The target was a SnoaL-like domain-containing protein.

Target sequence: MSTDAVAVNDPMHEVLRRWQTAFDGHQADAMADLFTPDALFQGFGPETISGRDAVRGYYEAVPDYRRAHLGDVHGYRIGEHVAGGFADVTFRDPTGWEAPVHLSLVLQHEGGGWRIRQYHVSRIVTDH

Starting minibinder sequence: MNEKLRRKVKIISELLMELQFQSSSAYKKFRSENSDEIDEIMELAESGSDEDDDKLKYLIERIKDKFRKLRKKLPRKLQRIVKRYLKKLD

Predicted complex (target, then binder):
Amino acid sequence: MSTDAVAVNDPMHEVLRRWQTAFDGHQADAMADLFTPDALFQGFGPETISGRDAVRGYYEAVPDYRRAHLGDVHGYRIGEHVAGGFADVTFRDPTGWEAPVHLSLVLQHEGGGWRIRQYHVSRIVTDH
Amino acid sequence: MNEKLRRKVKIISELLMELQFQSSSAYKKFRSENSDEIDEIMELAESGSDEDDDKLKYLIERIKDKFRKLRKKLPRKLQRIVKRYLKKLD
């Protein structure tokens, strides 16, 4: 059943909601499934990694006590199959440590869903 | 958990993240080798109870020693970074 009451979701918000749920649940397999098979990824480490296996390995190394808080989201679409944007994300540890970042995504529509084609975080650093 | 310990546990998180930013491989190895102690520090920090302050002090000193040992094996740039954070834990 299809209705107009099923709002057309912004691809950025849809993907980020799934991303946050998987991140906070420490589900590395679910995290990897959010990405296209050929995705490019730059997290906190210095390397560019590629593909679902590398992404899974990255999220396996993220400590299970870390959480992600989503802030503002700025999205765009380019045709029917490409979307992307920026999101404010703050990673937090139980110690009170925080890492606010600008998260940049490129999204690709594949077989009934949006997946992450490119992922990059840039740390927001305030001088003090 | 007293204020001095609150500052130290936050510094431990910050050092771990700086290590990851500078060297993914060094971070992964350190986390793997010390996961039990790091997880216990995080559990005590989340609790925030004063009852475990002596245990937390002990764990912090143990993790400091592990960072000192790691520092000797790192490139010079990373050695300076780790030294700076270790000073903050004193």

All structures and binding effects described here were computed predictions, not measurements.

When A45→V was applied to the binder, predicted binding rose sharply. In helix 2, the alanine had rested against target T95, whereas the valine lay against target P94. Elsewhere, binder F21 gained contact with target R123 and binder S24 formed a hydrogen bond to target E47, while binder S13 lost its packing against target D93. The larger nonpolar side chain probably suited the proline ring and adjusted how the binder sat. This variant became the incumbent.

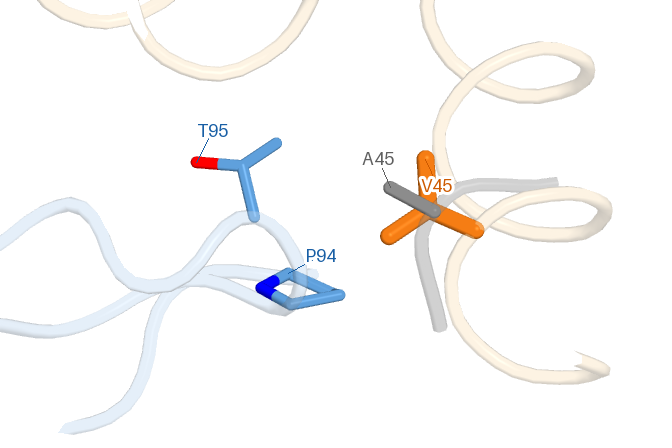
A45→V is shown with the old side chain in gray, the new one in orange, and target P94 and T95 in blue. Throughout, dashed lines are the polar contacts of just the one model drawn; a bond that most other predictions lack is treated as absent in the text.

The binder was next changed by F21→V + D39→R, and the prediction was enhanced binding. In helix 1, F21 had leaned on target F44 and R123, which the valine only grazed. In helix 2, D39 had placed a negative charge near target D64, and the arginine replaced that repulsion with a salt bridge. The charge reversal was a plausible source of the gain, but neither mutation was tested alone. Both were carried forward.

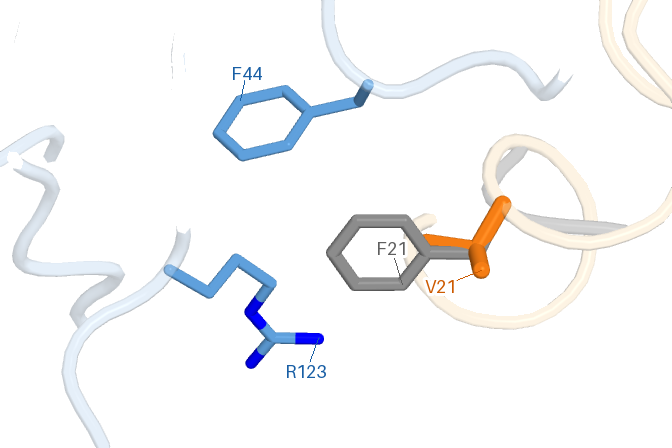
F21→V is shown with target F44 and R123.

Engineered into the incumbent, S23→A greatly loosened modeled binding. This loop serine had only brushed target P46, yet its replacement cost the hydrogen bond from binder S24 to target E47 and the contact of binder Y27 with target A61. Serine often caps the start of a helix, so its hydroxyl may have held helix 2 in position.

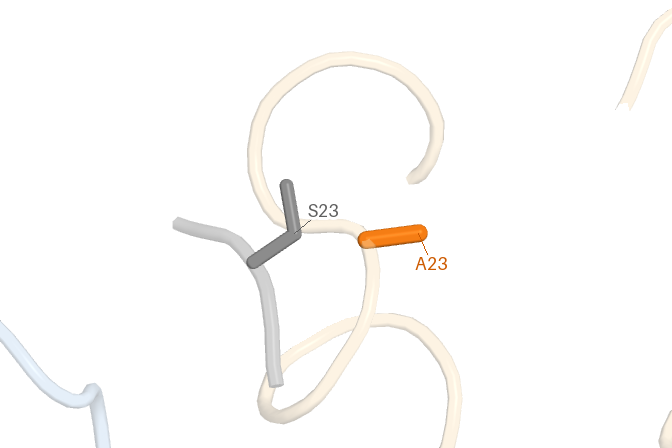
S23→A is shown with no target residue near enough to be drawn.

Carrying Q22→L, the binder was essentially unchanged in predicted binding. At the end of helix 1, both side chains merely skimmed target P46. Binder V21 gained contact with target R123 without evident benefit, and the incumbent was retained.

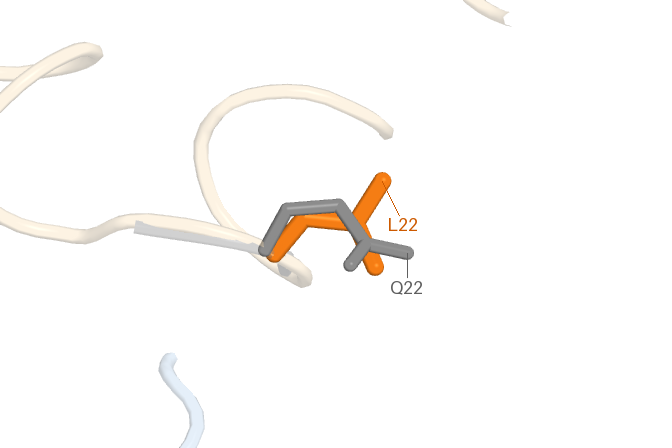
Q22→L is shown without target residues, as none lay close enough.

With M17→G + Q20→E applied, computed binding fell steeply. In helix 1 of the incumbent, M17 lay against target F44 and W97, and Q20 also met F44. The variant could not be placed reliably on the target. Glycine removed a hydrophobic side chain and may have weakened the helix, while glutamate brought charge to a site beside an aromatic ring; either could have contributed.

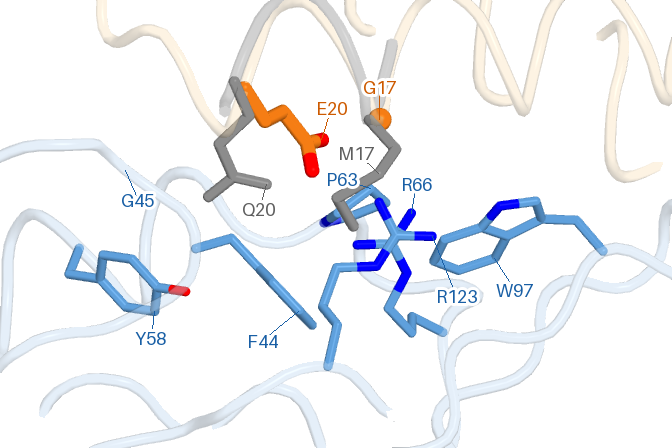
M17→G + Q20→E is overlaid on the incumbent's pose, with target residues including F44, R66 and W97.

The binder was then altered by S23→R, and severe impairment followed in the prediction. The serine's faint contact with target P46 gave way to a complex too uncertain to interpret. As both alanine and arginine had fared badly here, the loop seemed to depend on serine's small, polar side chain.

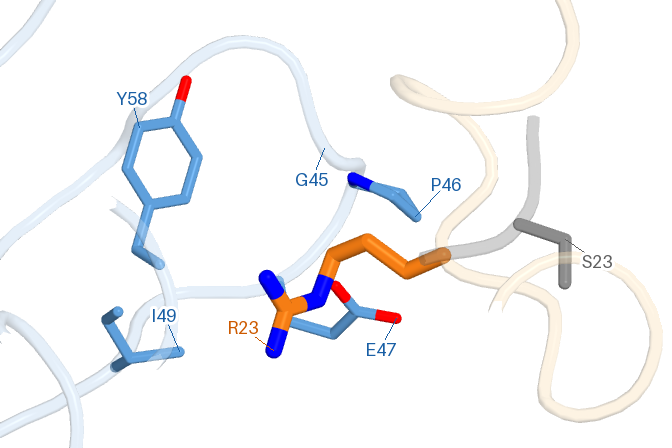
S23→R is overlaid on the incumbent's pose, near target G45, P46, E47, I49 and Y58.

Introduced into the incumbent, Q20→N greatly weakened predicted binding. The glutamine had rested on target F44, but no dependable binding arrangement emerged with asparagine. The amide was retained on a side chain one methylene shorter, suggesting that reach mattered, although asparagine's lower helix propensity could also have played a part.

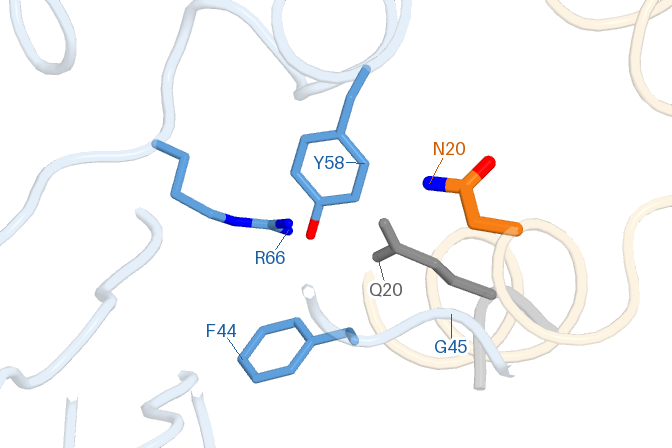
Q20→N is shown with target F44, G45, Y58 and R66.

Bearing V9→L, the binder was predicted to bind far less well than the incumbent. The helix 1 valine had fitted against target T95, whereas the variant's placement was uncertain. Both side chains were hydrophobic, so the likelier difficulty was shape, with too little room for the longer leucine.

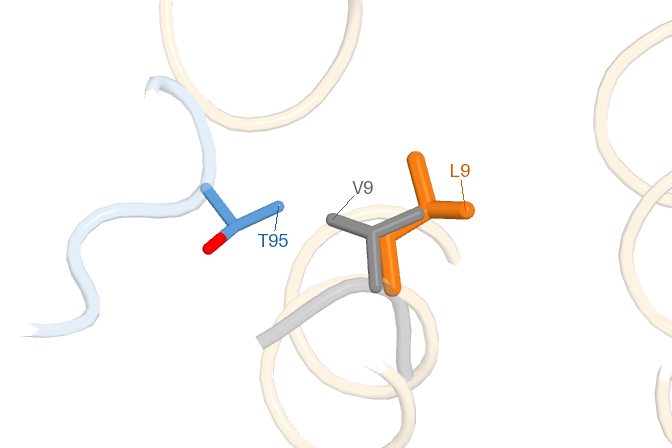
V9→L is superimposed on the incumbent's pose beside target T95.

When K10→L was applied, modeled binding stayed about level. The helix 1 lysine had stretched along target T95, G96 and W97, while leucine kept only the contact with W97. A hydrocarbon surface against the indole ring apparently sufficed, with no need for the positive charge. The mutation was not adopted.

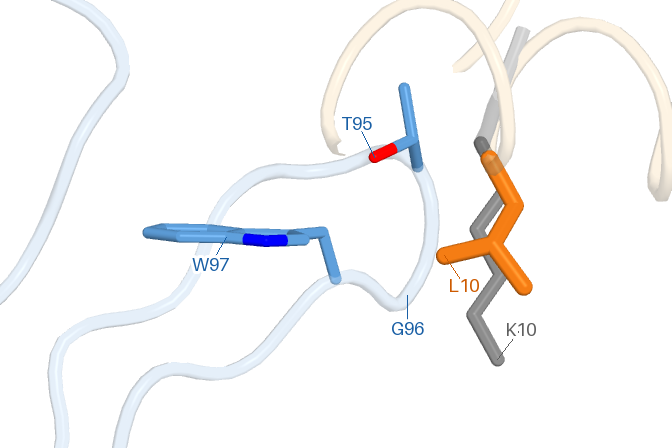
K10→L is shown with target T95, G96 and W97.

The next change was Q22→D, and it brought a large predicted impairment. The glutamine had scarcely reached target P46, and the variant had no trustworthy docked position, so contacts did not explain the loss. Since leucine had been tolerated, the cause may have lain in aspartate itself, a poor helix former whose negative charge is unfavorable at a helix's C-terminal end.

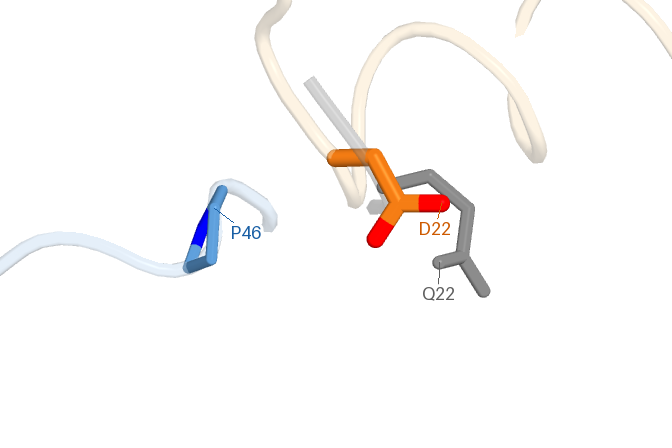
Q22→D is superimposed on the incumbent's pose beside target P46.

Built into the incumbent, Q20→F loosened computed binding. The new ring settled against target Y58 and A61 in place of the glutamine's partner, F44. Binder S13 gained packing against target T95, but binder S24 lost its hydrogen bond to target E47. The added hydrophobic bulk apparently did not repay the interactions it displaced.

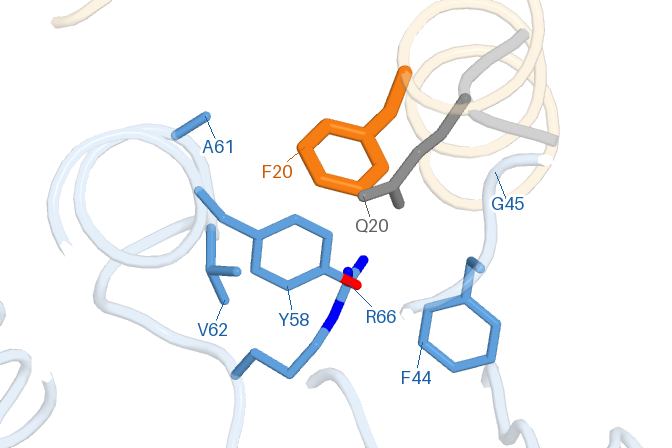
Q20→F is shown among target residues including F44, Y58 and A61.

Carrying S13→N, the binder was strongly impaired in predicted binding. Like serine, the asparagine in helix 1 hydrogen-bonded to target D93 and T95 and touched W97, but it no longer packed against D93. Binder E14 traded its packing on target W97 for a hydrogen bond and gained a salt bridge to target R123, while binder R31 gained a hydrogen bond to target Y65. However, binder M42 and V45 lost contact with target T95 and P94, respectively. The larger residue may have pried apart a close fit that extra polar bonds could not replace.

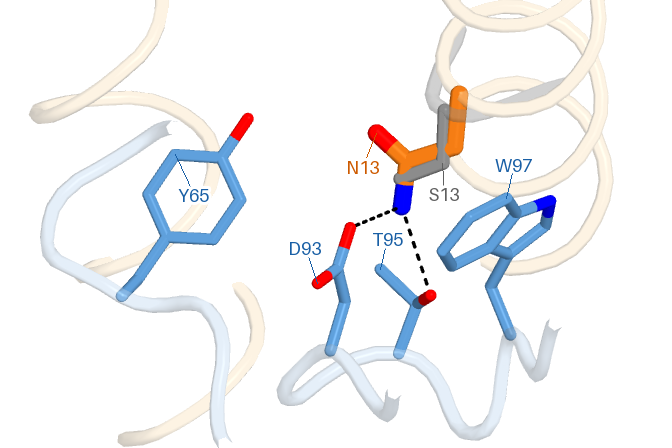
S13→N is shown with target Y65, D93, T95 and W97.

When Q20→E + M42→H was applied, expected binding dropped sharply. The glutamate made only glancing contact with target F44, where glutamine had packed. In helix 2, methionine had spanned target Y65, P94 and T95, but histidine retained only Y65. Binder V45 shifted from target P94 to T95, and binder S13 lost its hydrogen bond to that threonine. Both mutated sites thus lost packing, and their effects could not be separated.

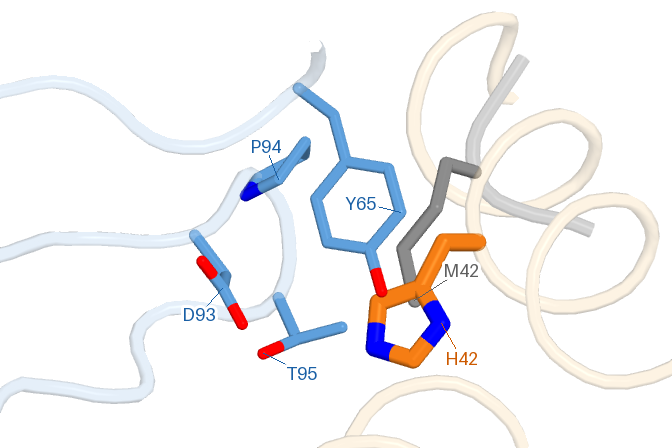
M42→H is shown with target Y65, D93, P94 and T95.

The binder was modified by R39→H, with no appreciable net effect on predicted binding. The salt bridge to target D64 dwindled to a marginal contact. This suggested that any earlier benefit at binder position 39 had come more from removing aspartate's repulsion than from forming an ion pair. The incumbent kept its arginine.

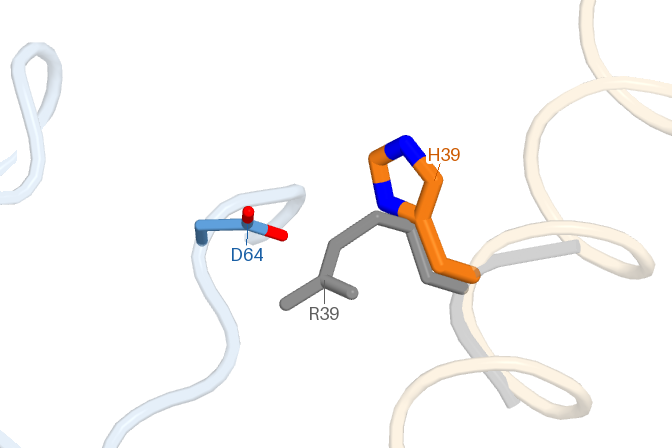
R39→H is shown with target D64.

Engineered into the incumbent, S24→I weakened modeled binding. At the start of helix 2, serine had hydrogen-bonded to target E47; isoleucine, lacking a hydroxyl, only grazed target A61. Binder Q20 gained a hydrogen bond to target R66 and binder V45 reached target T95, but these apparently failed to compensate.

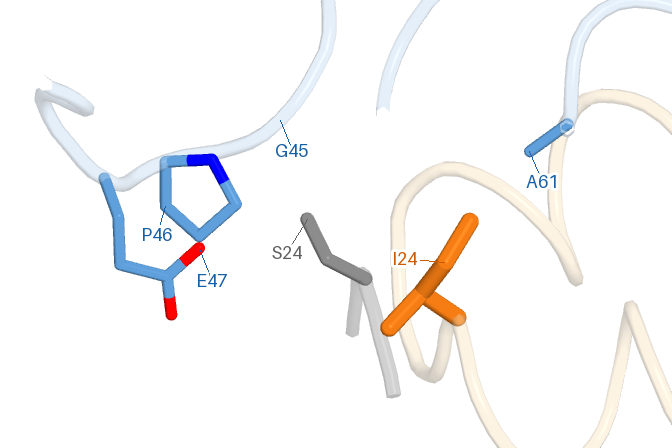
S24→I is shown with target G45, P46, E47 and A61.

With V9→L + L16→F, the binder fell far below the incumbent in predicted binding. In helix 1, V9 had pressed against target T95 and L16 had lightly touched target Y65, but the variant's contacts could not be assigned with confidence. V9→L alone had already caused a large loss, so the effect of the phenylalanine remained unknown.

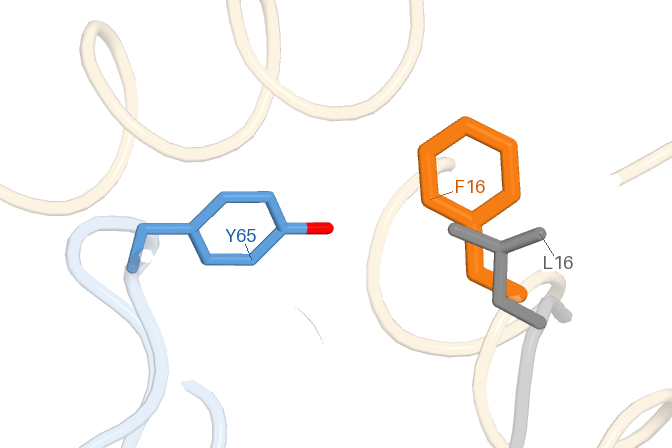
L16→F is overlaid on the incumbent's pose beside target Y65.

When V45→I was applied, computed binding stayed roughly flat. Isoleucine kept valine's contact with target P94 and added T95. Binder R6 gained a hydrogen bond to the backbone of target P94, while binder K10 lost contact with target G96 and binder S13 lost its hydrogen bond to target T95. Gains and losses seemed to cancel, and valine was retained.

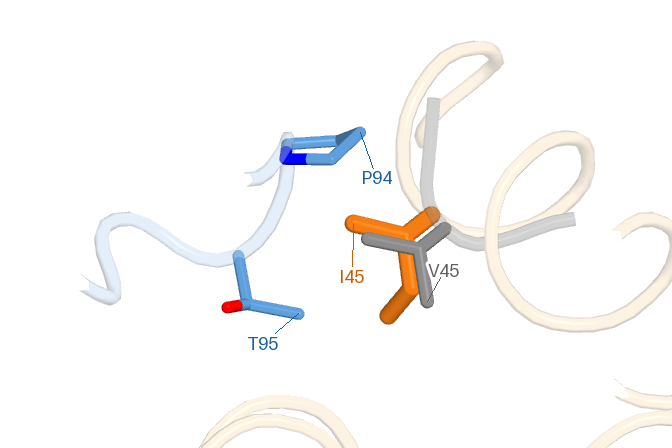
V45→I is shown with target P94 and T95.

The binder was changed by M17→F, and predicted binding was enhanced. From helix 1, phenylalanine preserved methionine's contacts with target F44 and W97 and extended to target A99 and R123. Binder Q20 also gained a hydrogen bond to target R66. The broad, rigid ring probably covered this aromatic patch more fully than methionine had, and the variant became the incumbent.

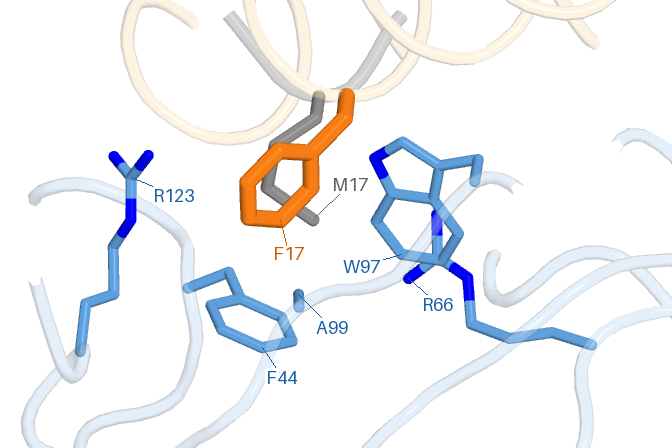
M17→F is shown with target F44, R66, W97, A99 and R123.

The best design overall carried M17→F + F21→V + D39→R + A45→V. Its interface was modeled with confidence, and it was predicted to bind far better than the starting binder.

Final sequence: MNEKLRRKVKIISELLFELQVQSSSAYKKFRSENSDEIREIMELVESGSDEDDDKLKYLIERIKDKFRKLRKKLPRKLQRIVKRYLKKLD

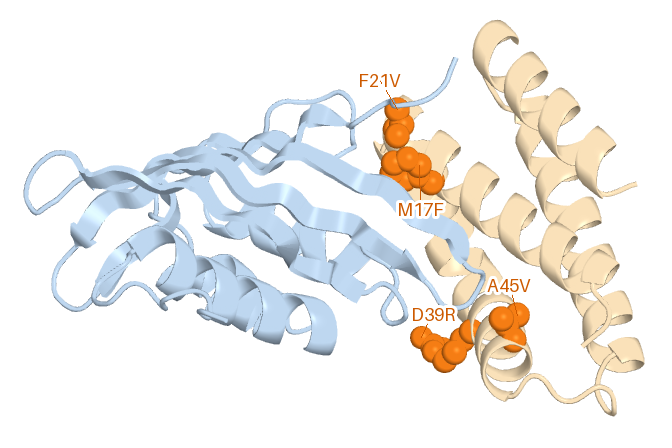
The final complex is shown with the target in pale blue, the binder in pale orange, and the side chains that differ from the start as orange spheres.

The predictions favored a binder that laid nonpolar side chains on two parts of the target. An aromatic ring at binder position 17 suited the patch around target F44 and W97. Valine or isoleucine at binder position 45, alongside V9 and M42, suited the target loop at P94 and T95. Around these contacts, the models preferred polar binder residues of particular sizes: S13 for target D93 and T95, Q20 for target F44 and R66, and S24 for target E47, with binder S23 probably supporting the turn between helices. Opposite target D64, arginine and histidine served about equally at binder position 39, where avoiding a negative charge seemed the main requirement.

Leucine was tolerated at binder positions 10 and 22. The predictions disfavored the larger side chains tried at positions 9, 13 and 24, a shorter or aromatic one at 20, aspartate at 22, and either replacement of the serine at 23.